A nanobody against a bacterial plasmid stabilization system protein

A tyrosine in the first strand of the target, a bacterial plasmid stabilization system protein, is the most distinctive residue of this site: the starting nanobody engages both its backbone and its side chain. All structures and outcomes here are computed predictions, and experiments might show something different.

Target sequence: MKYVFHPEALKEYADAVRYYTEQRTEVAQAFINAIEDAVYRVRESPTRYNAIDDDVRRCMTRRFPYGILYTIEQDYILILAVMHCSREPGYWKSRR

Starting nanobody: EVQLVESGGGVVQPGGSLRLSCAASGFISRSPESEWVRQAPGKGPEWVSSITSNGGRTLYADSVKGRFTISRDNSKNTLYLQMNSLRPEDTALYYCARGVSPESVVGAYAFVYSSQGTLVTVSS

Here is the predicted structure of the unmutated complex.
């Protein structure tokens, strides 16, 4: 299915990559792989993951404390957030 | 159906270089006009470069002229983007596309991607 990142979700993604790069490049690459895997799983089967708030769904990465929050639009997926688990619930609601 | 797969992204320092690839797979009857599009953090999609079916003409966004070179190998159904003199502003998800005009890549959500993309991070 086609998809797009919300501008602020992509900012969260890029900021997380920089954070892990500052620790070790190998960890940053593993994080990128984990996000790419989660995006792939969402695009392959958008309804697989249950809604957590109205029409917003969450797919967790396998090894990192991050989840992909998204909505299913008419003909594409909107990625609303690349959310660290420690963030306050619902901060992404203004992006809808 | 044709599937597009980008690769070659990564983390690089300012002034560095990367070469992106876009492989087309599935049923391919023609090598169409092809493009690179990117989405930078906090921004919407931006057209980067286009190349004609036979590679005879290339076009570039002003922001990348002289630094980026688009090319293609039709025998391998592969599109390339050689990126030199990379800047922090080049940090983005890069996508290849087919038959996309610069005018159709304007505004948030005005353009959506049928491929996964490859992340380029220019750190520092």
């Amino acid at each position: 299915m086609k998809y797009v990142f919300h501008p602020e979700a992509l900012k969260e993604y890029a900021d997380a990559v920089r954070y892990y790069t500052e620790q070790r490049t190998e960890v940053a690459q593993a994080f990128i792989n984990a996000i790419e895997d989660a995006v792939y799983r969402v695009r392959e089967s958008p309804t697989r993951y249950n809604a957590i708030d109205d029409d917003v769904r969450r797919c967790m990465t396998r090894r990192f404390p991050y989840g992909i929050l998204y909505t299913i639009e008419q003909d594409y997926i909107l990625i609303l957030a690349v959310m660290h688990c420690s963030r306050e619930p619902g901060y992404w609601k203004s992006r809808r | 159906e044709v599937q597009l797969v980008e690769s070659g992204g990564g983390v690089v320092q300012p002034g560095g270089s990367l070469r992106l690839s876009c492989a087309a797979s599935g049923f391919i009857s023609r090598s169409p006009e092809s493009e690179w599009v990117r989405q930078a953090p906090g921004k919407g999609p931006e057209w980067v470069s286009s190349i004609t079916s036979n590679g005879g003409r290339t076009l570039y966004a002003d922001s990348v002229k002289g630094r980026f070179t688009i090319s293609r190998d039709n025998s391998k159904n592969t599109l390339y983007l050689q990126m030199n003199s990379l800047r922090p502003e080049d940090t983005a998800l890069y996508y290849c596309a087919r038959g996309v005009s610069p005018e159709s890549v304007v505004g948030a959500y005005a353009f959506v991607y049928s491929s996964q993309g490859t992340l380029v991070t220019v750190s520092s």

Numbering is sequential along each chain and follows no antibody scheme. That tyrosine is target Y3. The binder's CDR3 loop lies along its strand, while framework residues reach across to the neighbouring helices. Each trial makes one change to the running best, initially the starting nanobody.

1. The change is Y113L. Binder Y113 makes a main-chain hydrogen bond with target Y3 and rests against Y3 and V4. This change within the binding region is predicted to strongly disfavor binding, and is discarded. Leucine keeps the hydrogen bond and the Y3 contact but loses V4, and binder Y95 no longer bonds to or lies against target Y3. A flat ring at 113 may help organize this corner in a way leucine cannot.

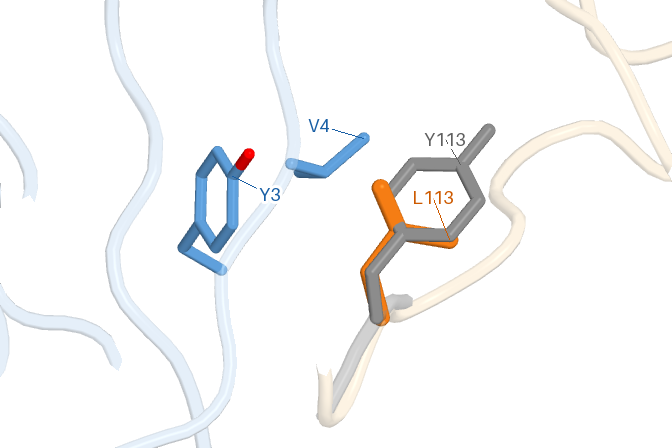
Binder change Y113L beside target Y3 and V4, with the old side chain in gray, the new one in orange and target residues in blue. These views use one predicted model apiece and draw its polar contacts as dashes; the description keeps to bonds found in a majority of the models.

2. F111A trims a binder phenylalanine that only grazes target V4. Predicted binding, given this change, drops sharply, so F111 stays. Alanine grazes V4 too, but binder Y113 stops packing against target Y3. Since the direct contact hardly differs, the likely role of hydrophobic bulk at 111 is to support the binder's own loop.

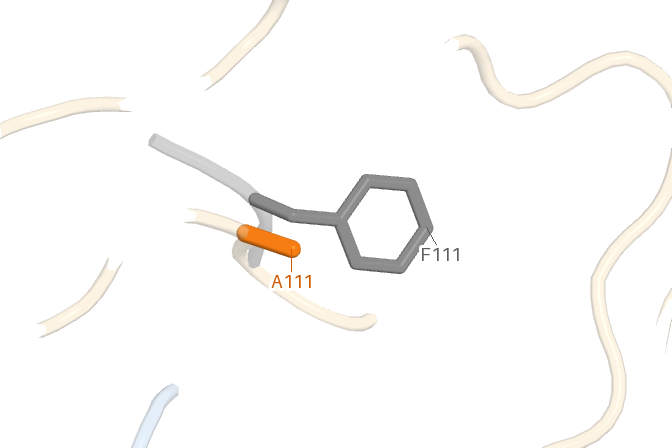
Binder change F111A, with no target residue near enough to be drawn.

3. Y113I puts a beta-branched side chain in place of the binder tyrosine lying against target Y3 and V4. It would seem that this leaves modelled affinity much lower, and the tyrosine is retained. Isoleucine keeps the main-chain bond and packing with Y3, and the backbone of binder S115 gains a hydrogen bond to target R43. However, binder residues 112 and 113 both lose target V4, and binder Y95 again lets go of Y3. The shared loss at Y95 suggests that aliphatic side chains are poor substitutes for the ring.

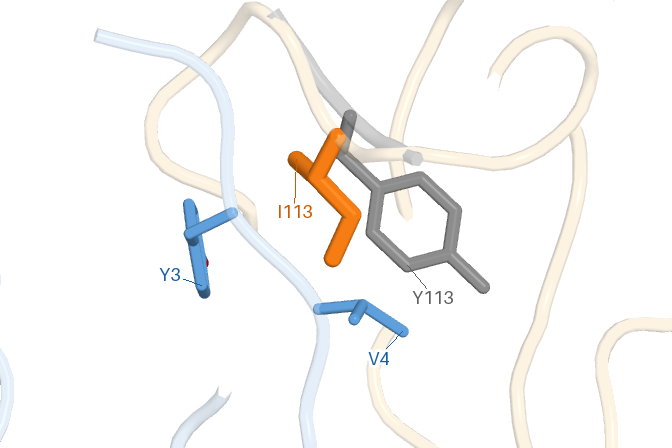
Binder change Y113I with target Y3 and V4.

4. Y109I replaces a binder tyrosine that contacts target V4, H6, P7 and L78 and hydrogen-bonds to H6. In this model, the change appears to leave the binder far worse at binding, and it is set aside. Isoleucine only brushes V4, and binder Y113 loses its packing against target Y3. The missing contacts need not be the cause, since a hydrophobic, beta-branched residue may itself suit this part of the loop poorly.

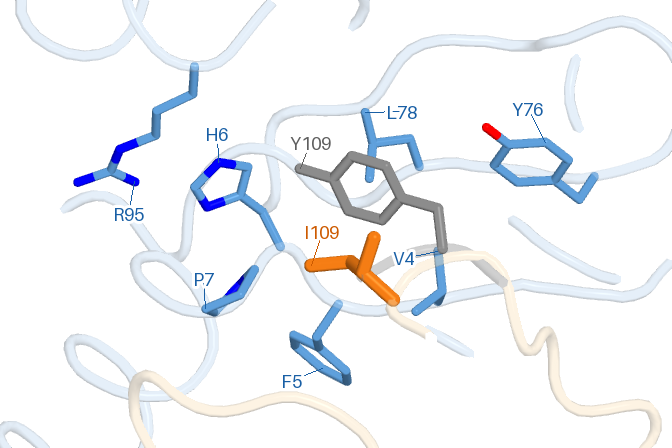
Binder change Y109I among target residues including V4, H6, P7 and L78.

5. V112W enlarges the binder valine that sits against target K2, V4 and Y76. The predicted interaction between the target and this variant suffers badly, so valine stays. No reliable placement of the binder emerges, leaving no new contacts to interpret. An indole may simply be too large for the space the valine occupies.

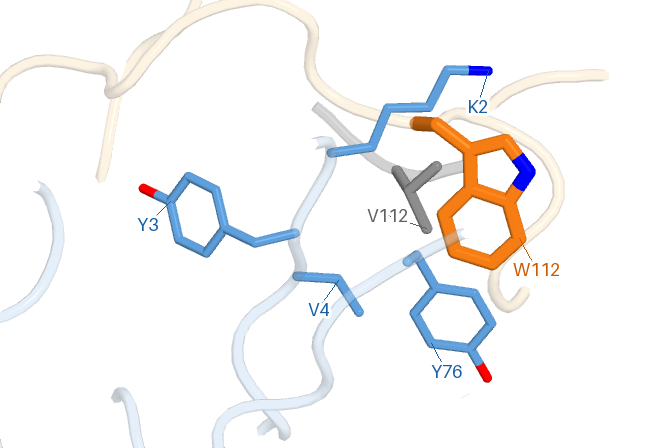
Binder change V112W with target K2, Y3, V4 and Y76.

6. V112N offers the same patch of target K2, V4 and Y76 a polar side chain close to valine in size. This change in the binding region is computed to weigh heavily against binding, and is not kept. Again the bound arrangement is uncertain. Partly burying an amide costs hydrogen bonds to water, and this patch probably offers little in return.

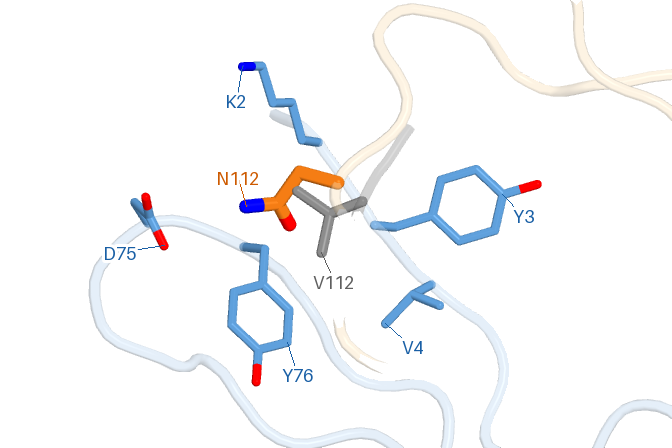
Binder change V112N with target K2, Y3, V4, D75 and Y76.

7. V112F swaps the binder valine for an aromatic ring, still facing target K2, V4 and Y76. With this change, predicted binding falls steeply, and the running best is unchanged. Phenylalanine touches the same target residues, so the contacts alone do not explain the result. Its extra bulk plausibly makes the fit less comfortable.

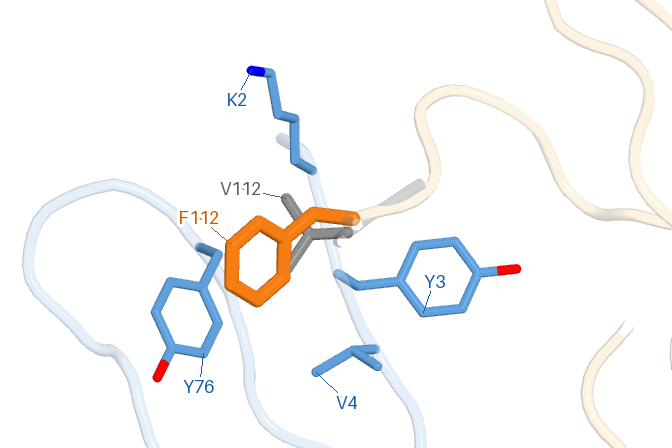
Binder change V112F with target K2, Y3, V4 and Y76.

8. A108G removes the methyl group from a CDR3 residue that has no persistent contact with the target. This would seem to leave computed affinity lower, and alanine is retained. Glycine makes no lasting contact either, so any explanation is indirect. Its greater backbone freedom may make the loop more costly to order on binding.

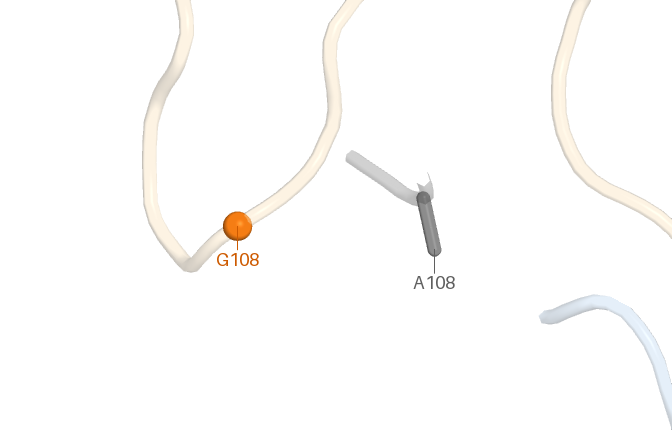
Binder change A108G, with the old binder superposed on the new pose and no target residue close enough to be drawn.

9. Y113F removes the hydroxyl from the binder tyrosine that pairs with the backbone of target Y3 and leans on Y3 and V4. In this model, the binder appears better at binding the target, and the variant becomes the running best. Phenylalanine keeps the main-chain bond but gives up the packing against Y3 and V4, while binder Q39 gains packing against target F5. These contacts do not clearly account for the gain. Perhaps the ring serves mainly to shape the binder's surface, and settles more easily without a polar tip.

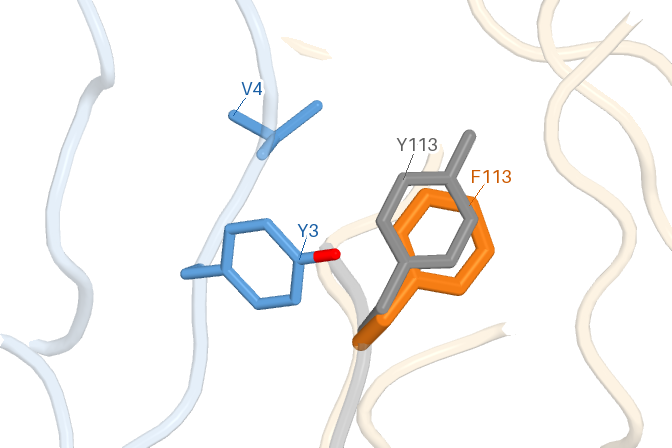
Binder change Y113F with target Y3 and V4.

10. V112I, made with F113 now in place, adds one carbon to the binder valine that meets target K2, V4 and Y76. The modelled interaction suffers, and the change is dropped. Isoleucine holds K2 and Y76 but loses V4. That so conservative a substitution has a cost suggests a close match to valine's size and shape.

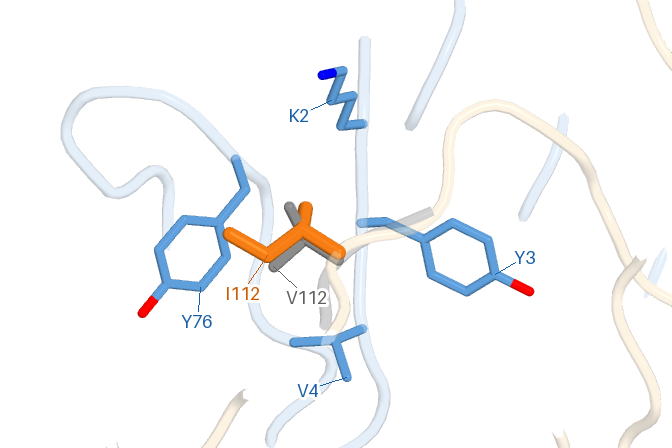
Binder change V112I with target K2, Y3, V4 and Y76.

11. Y109D puts a short acidic residue in place of binder Y109, which in the running best lies against target V4, Y76 and L78. The change has a roughly neutral influence on predicted binding, and is not carried forward. Aspartate has no stable contact with the target, so the tyrosine's packing looks dispensable, at least alongside F113. The earlier penalty for isoleucine may therefore reflect its own shape or chemistry, although that trial has tyrosine at 113.

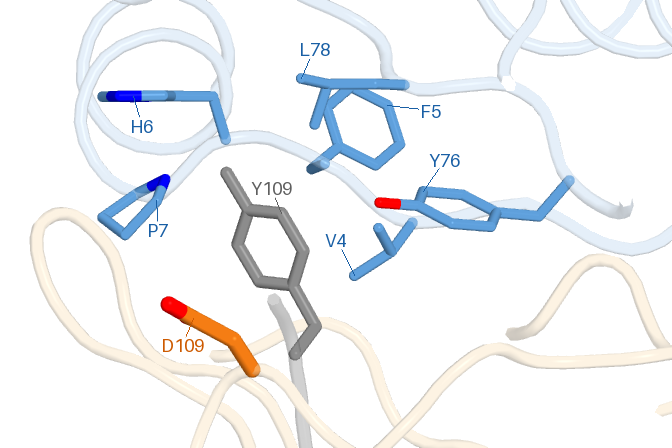
Binder change Y109D among target residues including V4, H6, Y76 and L78.

12. F113W enlarges the ring of binder F113, whose contact with the target is the main-chain bond to Y3. Expected binding, given this change, drops, so phenylalanine stays. Tryptophan keeps that bond and restores packing against Y3 and V4, but binder Q39 loses its packing against target F5. The larger ring may buy local contact at the expense of how the rest of the binder sits.

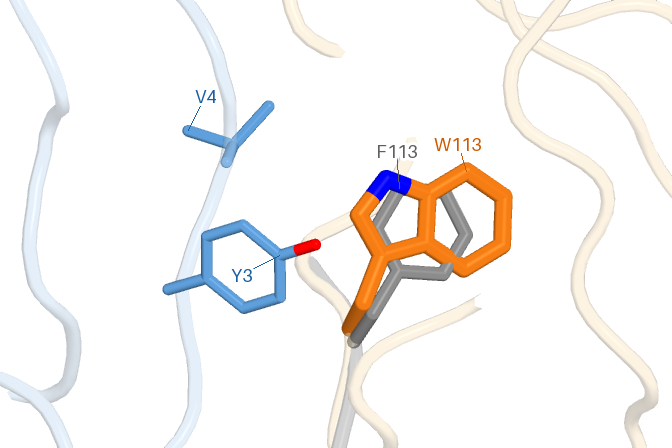
Binder change F113W with target Y3 and V4.

13. F113D places a carboxylate on the binder residue that pairs with the backbone of target Y3. It would seem to leave predicted affinity far lower, and is discarded. The complex no longer has a dependable modelled geometry. Aspartate could in principle make the same main-chain bond, so the ring is probably needed to hold this segment in position.

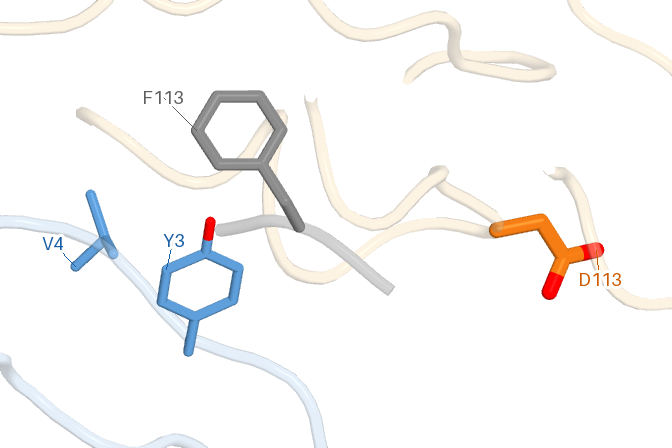
Binder change F113D, with the variant superposed on the earlier design's pose beside target Y3 and V4.

14. F111L exchanges the binder ring that skims target V4 for a sizeable aliphatic side chain. In this model, the change appears to make the binder better at binding, and it joins F113 in the new running best. Leucine also only skims V4, and binder Q39 loses its packing against target F5, so the contacts offer no explanation. Taken with the alanine result, this suggests that the loop needs hydrophobic bulk here and accommodates leucine more easily than a ring.

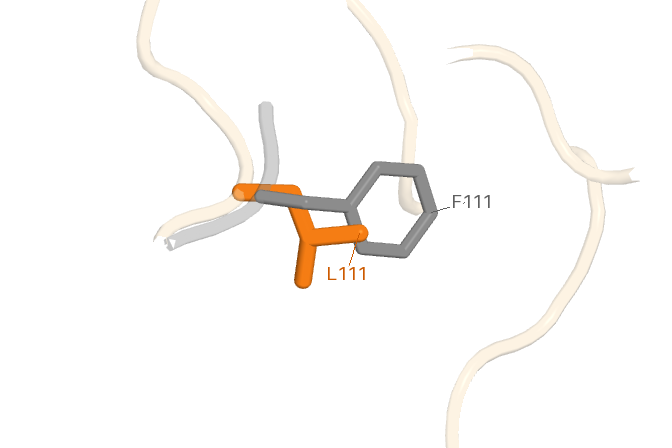
Binder change F111L, with no target residue near enough to be drawn.

15. F113E, made alongside L111, puts a longer acid at the binder position whose main chain bonds to target Y3. The computed interaction with the target suffers severely, and F113 is retained. As with aspartate, the binder cannot be placed with confidence. The extra methylene apparently does not make up for exchanging a nonpolar ring for a charge.

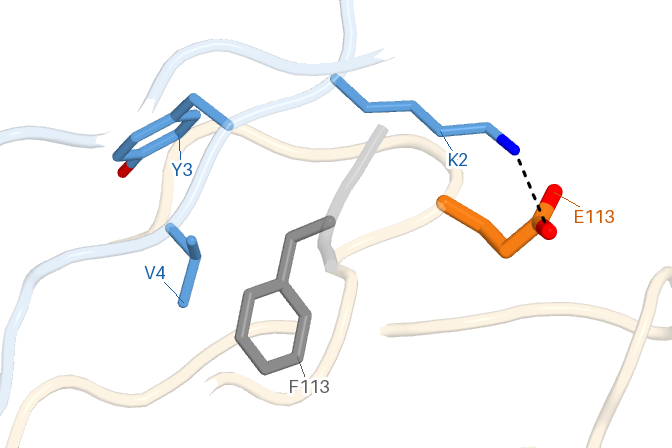
Binder change F113E with target K2, Y3 and V4.

16. F113L revisits leucine at the binder position paired with target Y3, this time with L111 present. The change is predicted to strongly disfavor binding, and is not kept. The main-chain bond survives, but binder Y95 loses its hydrogen bond and packing with target Y3, and binder Y109 comes away from target H6. Y95 thus disengages in every leucine or isoleucine variant at 113, supporting the idea that the ring steadies its surroundings.

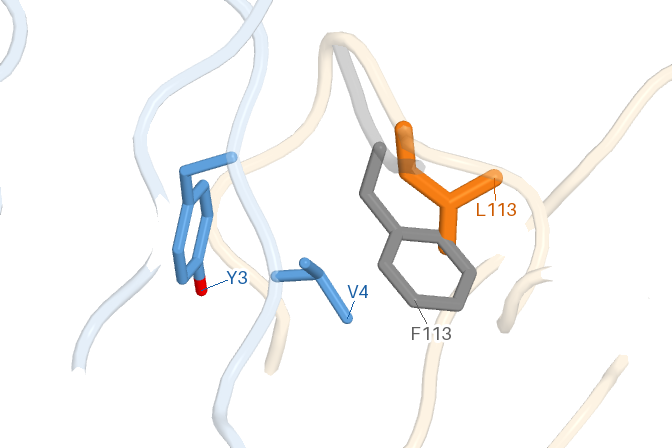
Binder change F113L with target Y3 and V4.

17. V112F is tried again, now between L111 and F113, where the binder valine still meets target K2, V4 and Y76. Modelled binding, given this change, drops sharply, and valine stays. Phenylalanine reaches the same residues, but binder S114 no longer rests against target K2. Crowding remains the likely reason, and the altered neighbours do not seem to relieve it.

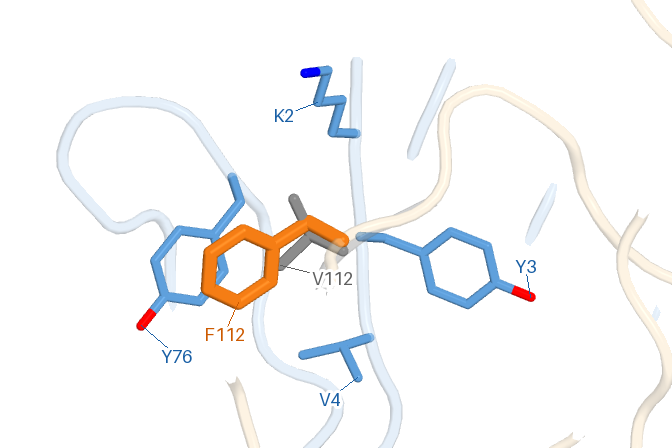
Binder change V112F beside target K2, Y3, V4 and Y76.

The best design overall comes from trial 14 and carries F111L and Y113F. It is predicted to bind better than the starting nanobody, and its interface is modelled with confidence.

Final nanobody: EVQLVESGGGVVQPGGSLRLSCAASGFISRSPESEWVRQAPGKGPEWVSSITSNGGRTLYADSVKGRFTISRDNSKNTLYLQMNSLRPEDTALYYCARGVSPESVVGAYALVFSSQGTLVTVSS

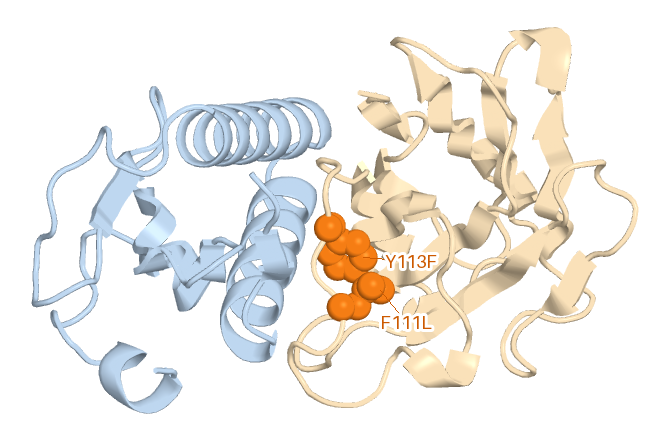
The whole final complex, with the target in pale blue, the binder in pale orange and the changed side chains, L111 and F113, as orange spheres.

The final model rests on a broad framework surface. Binder Y95 bonds to and packs against target Y3, while binder Q116 hydrogen-bonds to target Y3, E36 and R43 and lies against V39 and Y40. Binder Q39 and G42 bond to the target backbone at F5 and P7, and binder P41, L93, L119 and T121 cover the helices. None of these positions is varied, so their preferences remain untested.

In CDR3, the predictions favor phenylalanine at binder 113, its backbone paired with target Y3, and valine at 112 against target K2, V4 and Y76. They favor leucine at binder 111 and alanine over glycine at 108, although both have little or no target contact. Binder 109 tolerates aspartate in place of tyrosine, but fares badly with isoleucine. The predictions argue against aliphatic, acidic or oversized residues at 113, larger or polar residues at 112, and cutting 111 back to alanine. Overall, they favor side chains that fit closely and seem to support the loop over those that merely touch more of the target.